# Substitutions at the interface between an antibody Fv and a DUF255 protein

## The starting design and its pose

The starting design is an antibody Fv modelled against a DUF255 domain-containing protein from Campylobacterales, whose sequence here may represent a single domain. All structures and binding effects below are computed, and none has been measured.

Target: MRLSFILMIFASLLFGEHIRWQSDFEKTLIEAKKEQKDILLLVLKRDCKDCKNIFRDIFTDKEVTKRVNDKYISIVVFFEAKDSYPVELFYTQQFPALFFVSRKDELFLNAPLFGAFTKESLLNSL

Starting design: VH: EVQLVQSGAEVKKPGASVKVSCKASGYILDPLFSHWVRQAPGQGLEWIGGIVLKYGRAKYRQKFQGRVTMTADTSTSTVYMELSSLRSEDTAVYYCARSQPLKYGGKEAIAIAVWGQGTLVTVSS VL: DVQVTQSPSSLSASVGDRVTITCRSSQSVDTATGQNTLSWYLHKPGKAPQLLIYEISKRASGVPDRFSGSGSGTDFTLTISSLQPEDFATYYCMQKDFHFATFGQGTKVEIK

Backbone model:
């Protein structure tokens, strides 16, 4: 488990309601089908200030957390770990990137969000 | 450098199925697409679909949905395309191809860059 | 489905001529996010297609400088600055999003 991932989990627990970020793509697909939820896939880049800021400012928000957990199994991946997920399906040069993935066909349920997206833009896509 | 070798030509009757193989040489398991593209006589190139070999995840053009199945065998670095309920208009050369990472100016792009030699499938009564 | 239309469908030109092929996509291309891209391919009878240009304007490895790509939005151009005898082929543009790829109908270039 990467150090930055461990840190993000710890920060979430300190602020109450939290998103349980998975790290294994295949296990996430299996869990999504079992729970009848879709997949929220977050692509990060190392040394990315906007990536850190969305965890602090957006994914700690109570309304965001509830809406995400109600509908999605959430996974975080790093662009530099290209072997850990199907990178071509989620290819981007802008980070962070957030994808809304159907458990059935892995097509996108909504347009992806890129960069320093806002709470409002995220809520409108949930 | 990856080379793609496809199975040999096939002759089929209408209503039959065909399964074409595409084996990568020197392949390592990466999460990039293997694509299938066909060209019917006198026609242009037509994308059928693709599969991520590592995960066995496929996407199909809607026109082929329900008639095409793509599968992968990671132990042999081989992808397969099966087309069922064949018709005469399915007569074509079928190509497999792979996406590759390409570098430009310190950035990386992904493009369909490596192609198999093609497999002629003839559907006739 | 995305529609990709090329013009012209065929052309004849002499060695040394400047050749221009256009491509129009029904969906706007934005390579900054990786959501969409546009590529150009060369295809000769009996041979596999060959990548010429990716991300609108970037030449693939080993592609001669006489090939260039340009365009933005929905309109794109492949230019061959000085046609050579080996450039007889059919040329295709291809639009690709995250999930699907679409080829244009092709442009056959014949050498006079």
């Amino acid at each position: 488990m990467r150090l930055s991932f461990i840190l993000m989990i710890f920060a979430s627990l300190l602020f109450g309601e939290h998103i349980r970020w998975q790290s294994d793509f295949e296990k996430t697909l299996i869990e999504a089908k079992k729970e009848q939820k879709d997949i929220l896939l977050l692509v990060l880049k190392r040394d990315c200030k906007d990536c850190k800021n969305i965890f602090r400012d957006i994914f700690t928000d109570k309304e965001v957390t509830k809406r995400v957990n109600d509908k999605y199994i959430s996974i975080v991946v790093f662009f530099e770990a290209k072997d850990s997920y199907p990178v071509e399906l989620f290819y981007t040069q802008q980070f962070p990137a957030l994808f809304f993935v159907s458990r059935k066909d892995e097509l996108f349920l909504n347009a992806p969000l890129f960069g320093a997206f806002t709470k409002e833009s995220l809520l409108n896509s949930l | 450098e990856v080379q793609l070798v496809q199975s040999g030509a096939e002759v089929k009757k209408p209503g039959a199925s065909v399964k074409v193989s595409c084996k990568a040489s020197g392949y390592i398991l990466d999460p990039l697409f293997s694509h299938w593209v066909r060209q019917a006589p006198g026609q242009g190139l037509e994308w059928i679909g693709g599969i991520v070999l590592k995960y066995g995840r496929a996407k199909y053009r809607q026109k082929f949905q329900g008639r095409v199945t793509m599968t992968a065998d990671t132990s042999t670095s081989t992808v397969y395309m099966e087309l069922s309920s064949l018709r005469s208009e399915d007569t074509a050369v079928y190509y497999c191809a792979r996406s590759q990472p390409l570098k430009y100016g310190g950035k990386e792009a992904i493009a369909i860059a490596v192609w198999g030699q093609g497999t002629l499938v003839t559907v006739s009564s | 489905d995305v529609q990709v239309t090329q013009s012209p469908s065929s052309l004849s030109a002499s060695v040394g001529d400047r050749v221009t092929i256009t491509c129009r996509s029904s969906q706007s291309v934005d390579t900054a996010t990786g959501q969409n891209t546009l590529s150009w391919y060369l295809h000769k009878p009996g041979k596999a297609p060959q990548l010429l240009i990716y991300e609108i304007s970037k030449r693939a490895s080993g592609v001669p400088d006489r090939f260039s790509g340009s365009g933005s939005g929905t309109d794109f151009t492949l230019t061959i600055s000085s046609l050579q005898p080996e450039d007889f082929a059919t040329y295709y543009c291809m639009q690709k999003d995250f999930h699907f790829a679409t080829f244009g109908q092709g442009t056959k270039v014949e050498i006079k």

Numbering is sequential along each chain and follows no antibody scheme. Binder residues are marked VH or VL, and all others belong to the target.

The Fv sits across a short target helix, V87 to F90, and the neighbouring loops. At the centre, target E88 forms a salt bridge with VL K96 and hydrogen bonds with VH S99 and the backbone of VH F33. CDR-H2 reaches from target D83 to E26 and E106, while CDR-H3 meets K82 and Y91. The aromatic side chains of CDR-L3 cover a hydrophobic patch formed by target F90, F99, L107 and F108.

Each round makes one substitution in the incumbent, the best design so far, and compares the variant with it.

## The VH loops and the residues facing them

Round 1 tests VH Y55T in CDR-H2. The tyrosine lies against target E26, Y85 and P86 and hydrogen bonds to the backbone of D83 and Y85. Judged against the incumbent, the variant's predicted hold on the target is looser, and it is set aside. Threonine keeps only the E26 contact, probably because it is too short to reach the loop. A new hydrogen bond from the VL A32 backbone to target Q94 does not compensate.

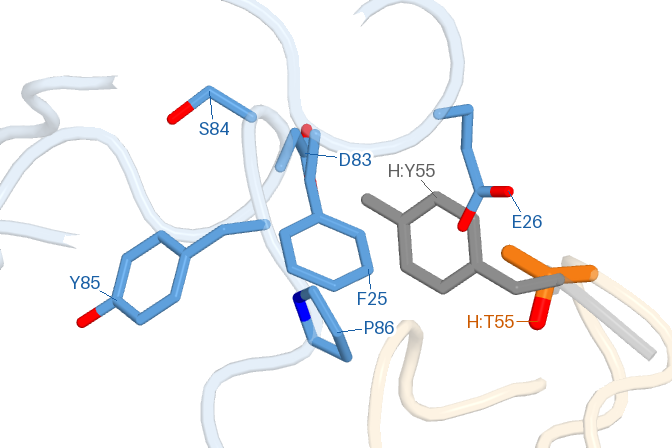
VH Y55T beside target E26, D83, Y85 and P86, with the old side chain in gray, the new one in orange and target residues in blue. Throughout, dashed lines are the polar contacts of just the one model drawn; the text goes by what most predictions agree on, which may be fewer bonds.

Round 2 makes VH E108R in CDR-H3, where the glutamate forms a salt bridge with target K82 and bonds through its backbone to Y91 and Q93. The computed consequence for complex formation is a large loss. Arginine retains the Y91 bond but rests against K82, and VL E55 gains a hydrogen bond to Q93. Turning an attraction into a repulsion between positive charges is the likely cause.

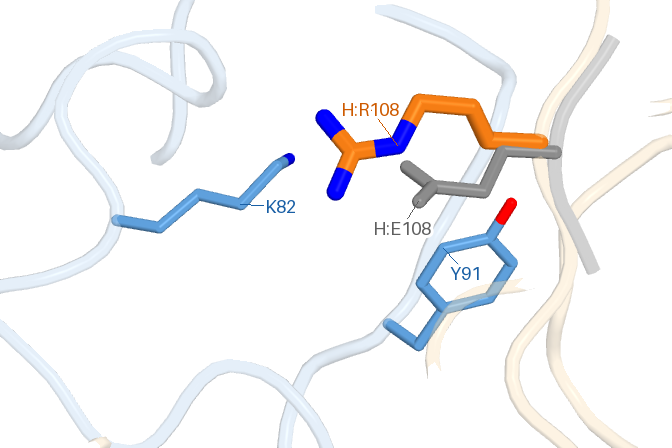
VH E108R with target K82 and Y91.

Round 3 introduces VH K59N in CDR-H2. The lysine pairs with target E106, touches L107 and hydrogen bonds to the backbone of D105. With asparagine, predicted binding holds about steady, so the incumbent stays. The new side chain only grazes L89 and L107, while VH Y55 gains contact with F25 and loses its bond to D83. The lysine's interactions appear dispensable, perhaps because they scarcely repay the cost of removing water from charged groups.

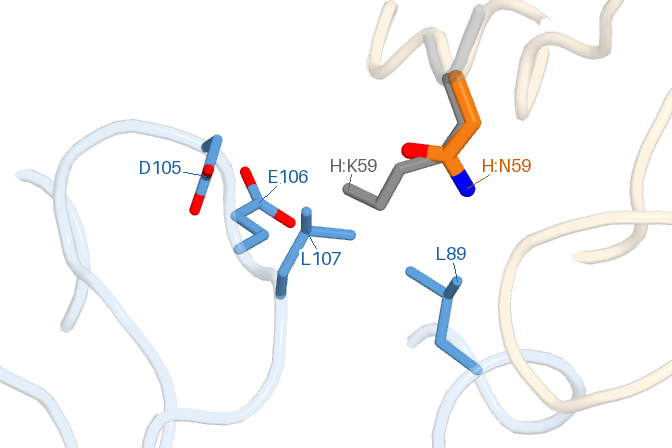
VH K59N with target L89, D105, E106 and L107.

Round 4 tests VH F33Y in CDR-H1. The phenylalanine rests on target E88 and L89, and its backbone bonds to E88. The variant's modelled hold is neither firmer nor looser than the incumbent's, and it is not adopted. Tyrosine reproduces these contacts, with no evident partner for its hydroxyl. Nearby, VH P31 parts from P86, VH L32 parts from E88 and VH Y55 loses its D83 bond, at no apparent net cost.

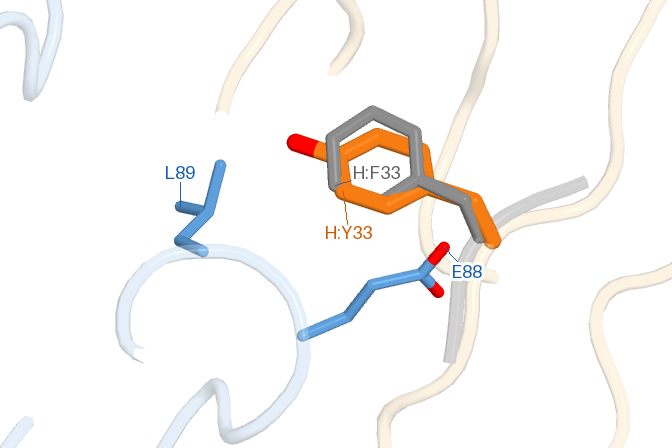
VH F33Y with target E88 and L89.

Round 5 makes VH K59D, again replacing the lysine that engages target D105, E106 and L107. The predicted effect on complex formation is a large loss. The variant cannot be placed reliably on the target, so its contacts are unknown. Since the similarly sized asparagine is tolerated, the probable cause is the negative charge introduced beside the acidic D105 and E106.

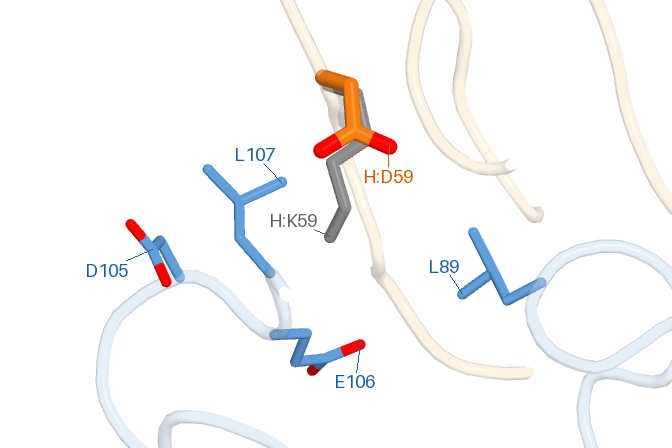
VH K59D, laid onto the earlier design's pose, with target L89, D105, E106 and L107.

## CDR-L3 and CDR-H3

Round 6 introduces VL F98I, replacing a ring that nestles among target F90, F99 and F108. With isoleucine, binding is predicted to weaken. The smaller side chain touches L89 and F108 but no longer reaches F90 or F99, although VL Q35 adds a hydrogen bond to the Y91 backbone. Hydrophobicity alone seems insufficient here, as a broad ring can span more of this aromatic cluster.

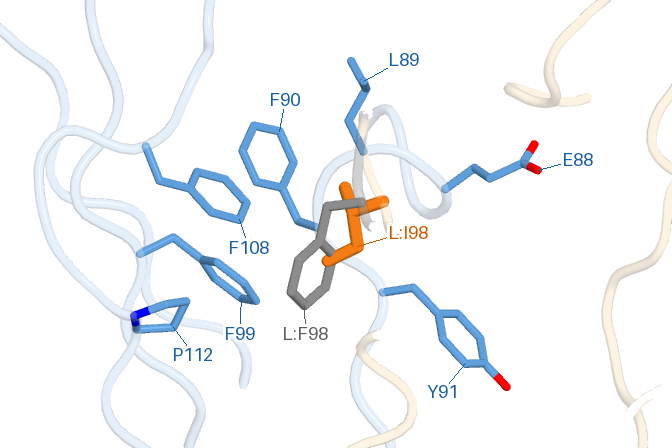
VL F98I among target L89, F90, F99 and F108.

Round 7 tests VH E108V, returning to the salt-bridge partner of target K82. Relative to the incumbent, the computed hold is looser, and glutamate stays. Valine keeps only the backbone bond to Y91, and VH P31 loses contact with P86. Together with round 2, this suggests that charge governs the position: removing the attraction is costly, and reversing it is costlier.

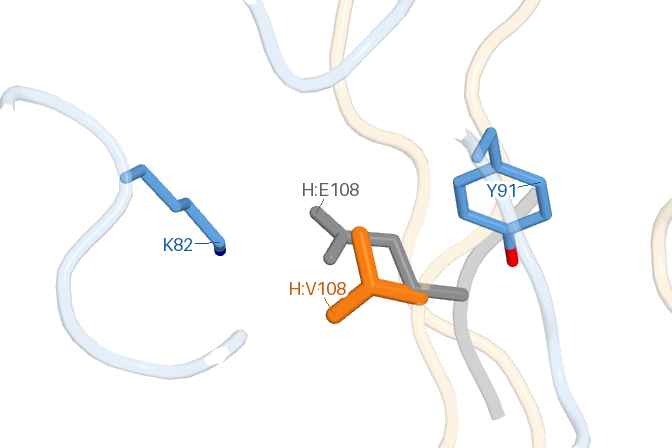
VH E108V with target K82 and Y91.

## CDR-H1 and CDR-H2

Round 8 makes VH P31N in CDR-H1, where the proline sits against target P86 and V87. The modelled result is no appreciable difference in complex formation, and proline is retained. Asparagine instead hydrogen bonds to the backbone of K82 and Y85, while VH Y55 exchanges its D83 bond for contact with F25. Nonpolar packing seems to be traded for polar bonds of similar worth.

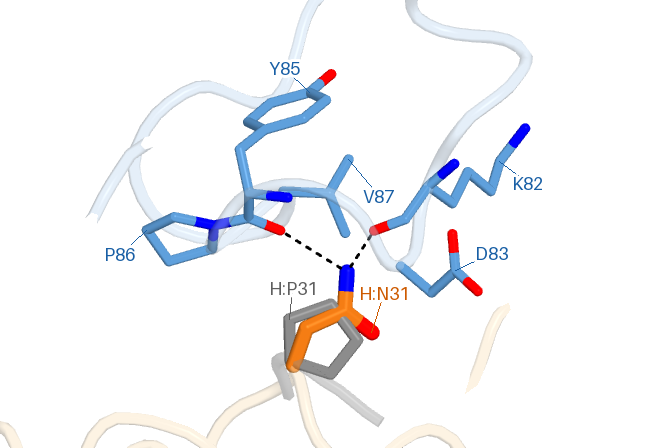
VH P31N with target K82, Y85, P86 and V87.

Round 9 introduces VH R57I in CDR-H2. The arginine forms salt bridges with target E26 and E106. With isoleucine, predicted binding improves, and the variant becomes the incumbent. Both bridges disappear, but the new side chain lies against F25, L89 and E106. Elsewhere, VH Y55 gains F25 and loses its D83 bond, VL T33 meets Q94, and VH P31 leaves P86 and V87. Covering the hydrophobic F25 and L89 is plausibly worth more than ion pairs that compete with water.

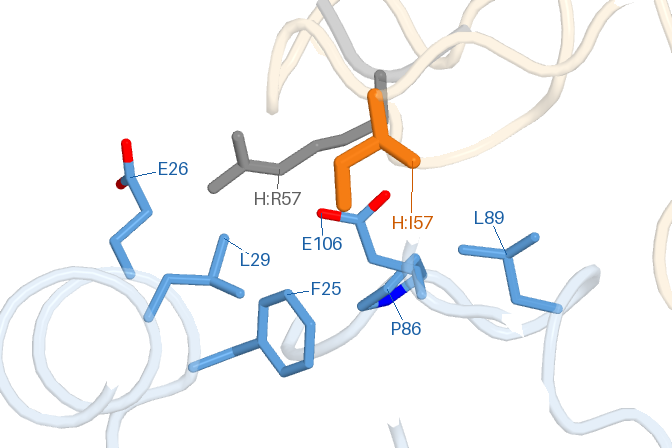
VH R57I with target F25, E26, L89 and E106.

Round 10 tests VH P31Q in this new incumbent, where the proline touches target D83 and Y85. The expected hold on the target is about as firm as before, and the substitution is not kept. Glutamine contacts only D83. Its longer, flexible side chain appears to find no steady hydrogen-bond partner on the target.

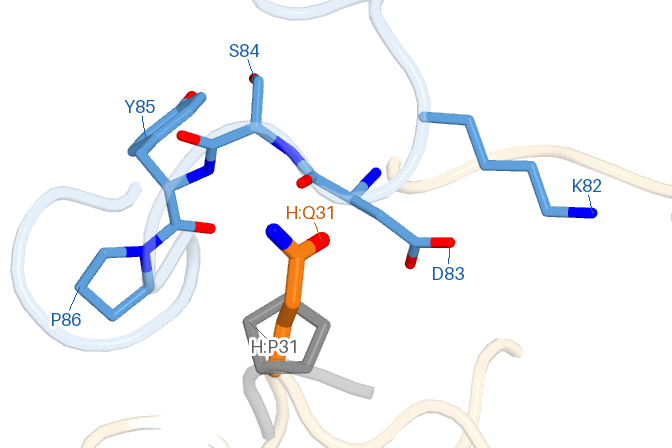
VH P31Q beside the target loop from K82 to P86.

Round 11 makes VH Y55S. The tyrosine now covers target F25, E26, Y85 and P86 and bonds to the backbone of S84 and Y85. For complex formation, the prediction is a loss. Serine, like threonine earlier, reaches only E26. A hydroxyl on a short side chain thus seems a poor replacement for tyrosine, whose ring supplies both packing surface and reach.

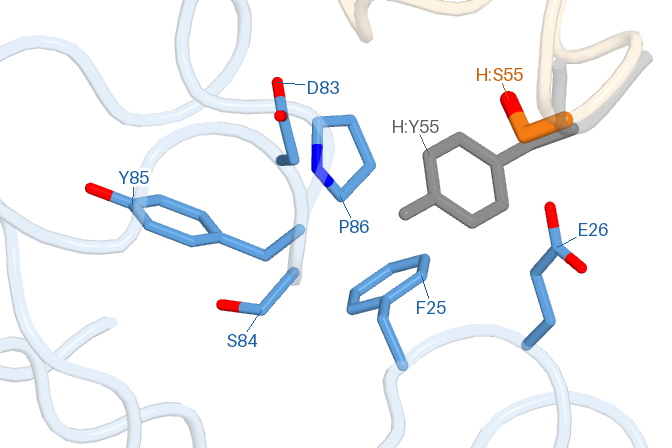
VH Y55S with target F25, E26, S84, Y85 and P86.

## VL contacts near target E88 and Q94

Round 12 introduces VL K96R in CDR-L3, at the lysine paired with target E88. With arginine, computed binding is essentially unchanged, and lysine stays. The salt bridge persists, while VH K59 loses its packing against E106. Either basic side chain appears able to satisfy E88.

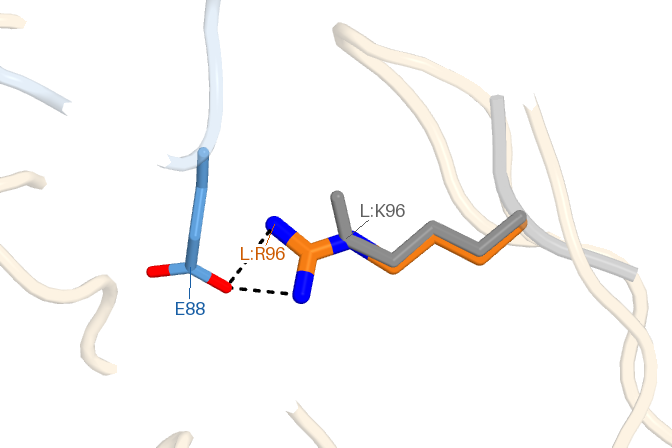
VL K96R with target E88.

Round 13 tests VL A32S in CDR-L1, where the alanine makes only glancing contact with target Q93 and Q94. Against the incumbent, the predicted hold is neither tighter nor looser, so alanine remains. Serine is equally peripheral, which probably explains why its hydroxyl adds nothing.

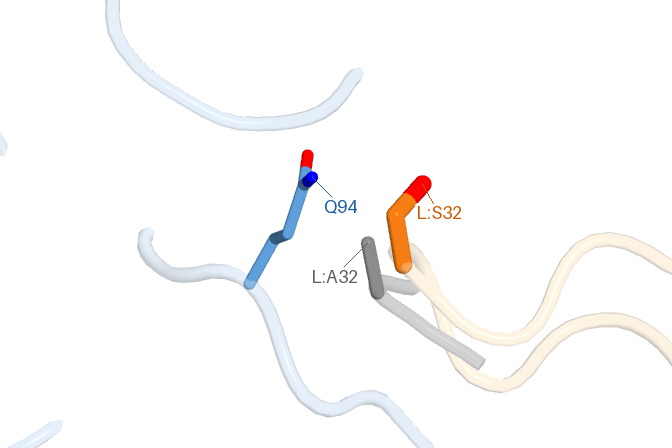
VL A32S with target Q94.

## The surface around target K82

Round 14 makes VH P101F in CDR-H3, at a proline with no persistent target contact. The computed consequence for complex formation is a gain, and the substitution joins VH R57I in the incumbent. Phenylalanine lies against target K82. The ring probably covers the hydrocarbon part of that lysine, adding interface at a previously idle position.

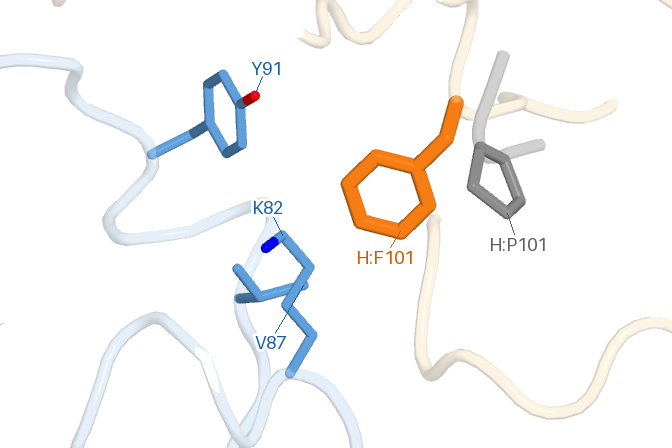
VH P101F with target K82, V87 and Y91.

Round 15 introduces VH P31T. In the current incumbent, the proline contacts target D83, Y85, P86 and V87. With threonine, modelled binding improves, and the substitution is carried forward. The new residue hydrogen bonds to the K82 backbone, stays against D83 and Y85, and forms a main-chain hydrogen bond with the backbone of V87. VH L29 gains contact with K82 and D83, and VH L32 with V87, while VH K59 loses its packing against E106.

Removing proline frees a backbone NH, but asparagine and glutamine do so too without a predicted gain. Threonine's compact, branched shape may allow bonding and packing together. The three were tested in different incumbents, however, so the background may also contribute.

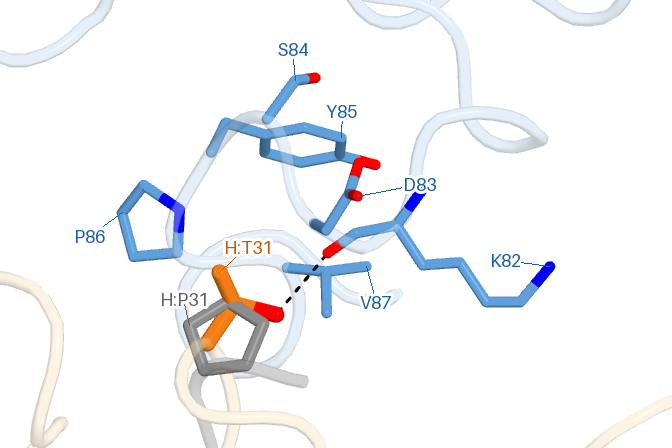
VH P31T with target K82, D83, Y85 and V87.

## The interface as a whole

The best design of the series carries VH P31T/R57I/P101F with VL unchanged. It is predicted to bind far better than the starting design, and its interface is modelled with confidence.

Final design: VH: EVQLVQSGAEVKKPGASVKVSCKASGYILDTLFSHWVRQAPGQGLEWIGGIVLKYGIAKYRQKFQGRVTMTADTSTSTVYMELSSLRSEDTAVYYCARSQFLKYGGKEAIAIAVWGQGTLVTVSS VL: DVQVTQSPSSLSASVGDRVTITCRSSQSVDTATGQNTLSWYLHKPGKAPQLLIYEISKRASGVPDRFSGSGSGTDFTLTISSLQPEDFATYYCMQKDFHFATFGQGTKVEIK

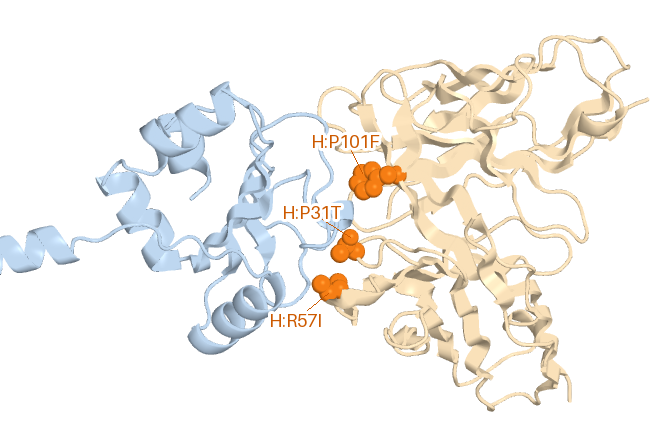
The whole final complex, with the target in pale blue, the binder in pale orange and the side chains of VH P31T/R57I/P101F as orange spheres.

Against this target, the predictions favor large aromatic side chains at two positions: tyrosine at VH 55, spanning target F25 to the loop around Y85, and phenylalanine at VL 98, among F90, F99 and F108. At VH 57, they prefer a hydrophobic isoleucine on F25 and L89 to a salt-bridging arginine. Around target K82, they favor an acid at VH 108, a ring at VH 101 and a threonine at VH 31 that bonds to the target backbone.

There is latitude for lysine or arginine at VL 96 opposite E88, phenylalanine or tyrosine at VH 33, alanine or serine at VL 32, and lysine or asparagine at VH 59. The predictions disfavor smaller side chains at VH 55 or VL 98 and loss of the acid at VH 108. Above all, they disfavor bringing like charges together, whether a base at VH 108 beside K82 or an acid at VH 59 near D105 and E106.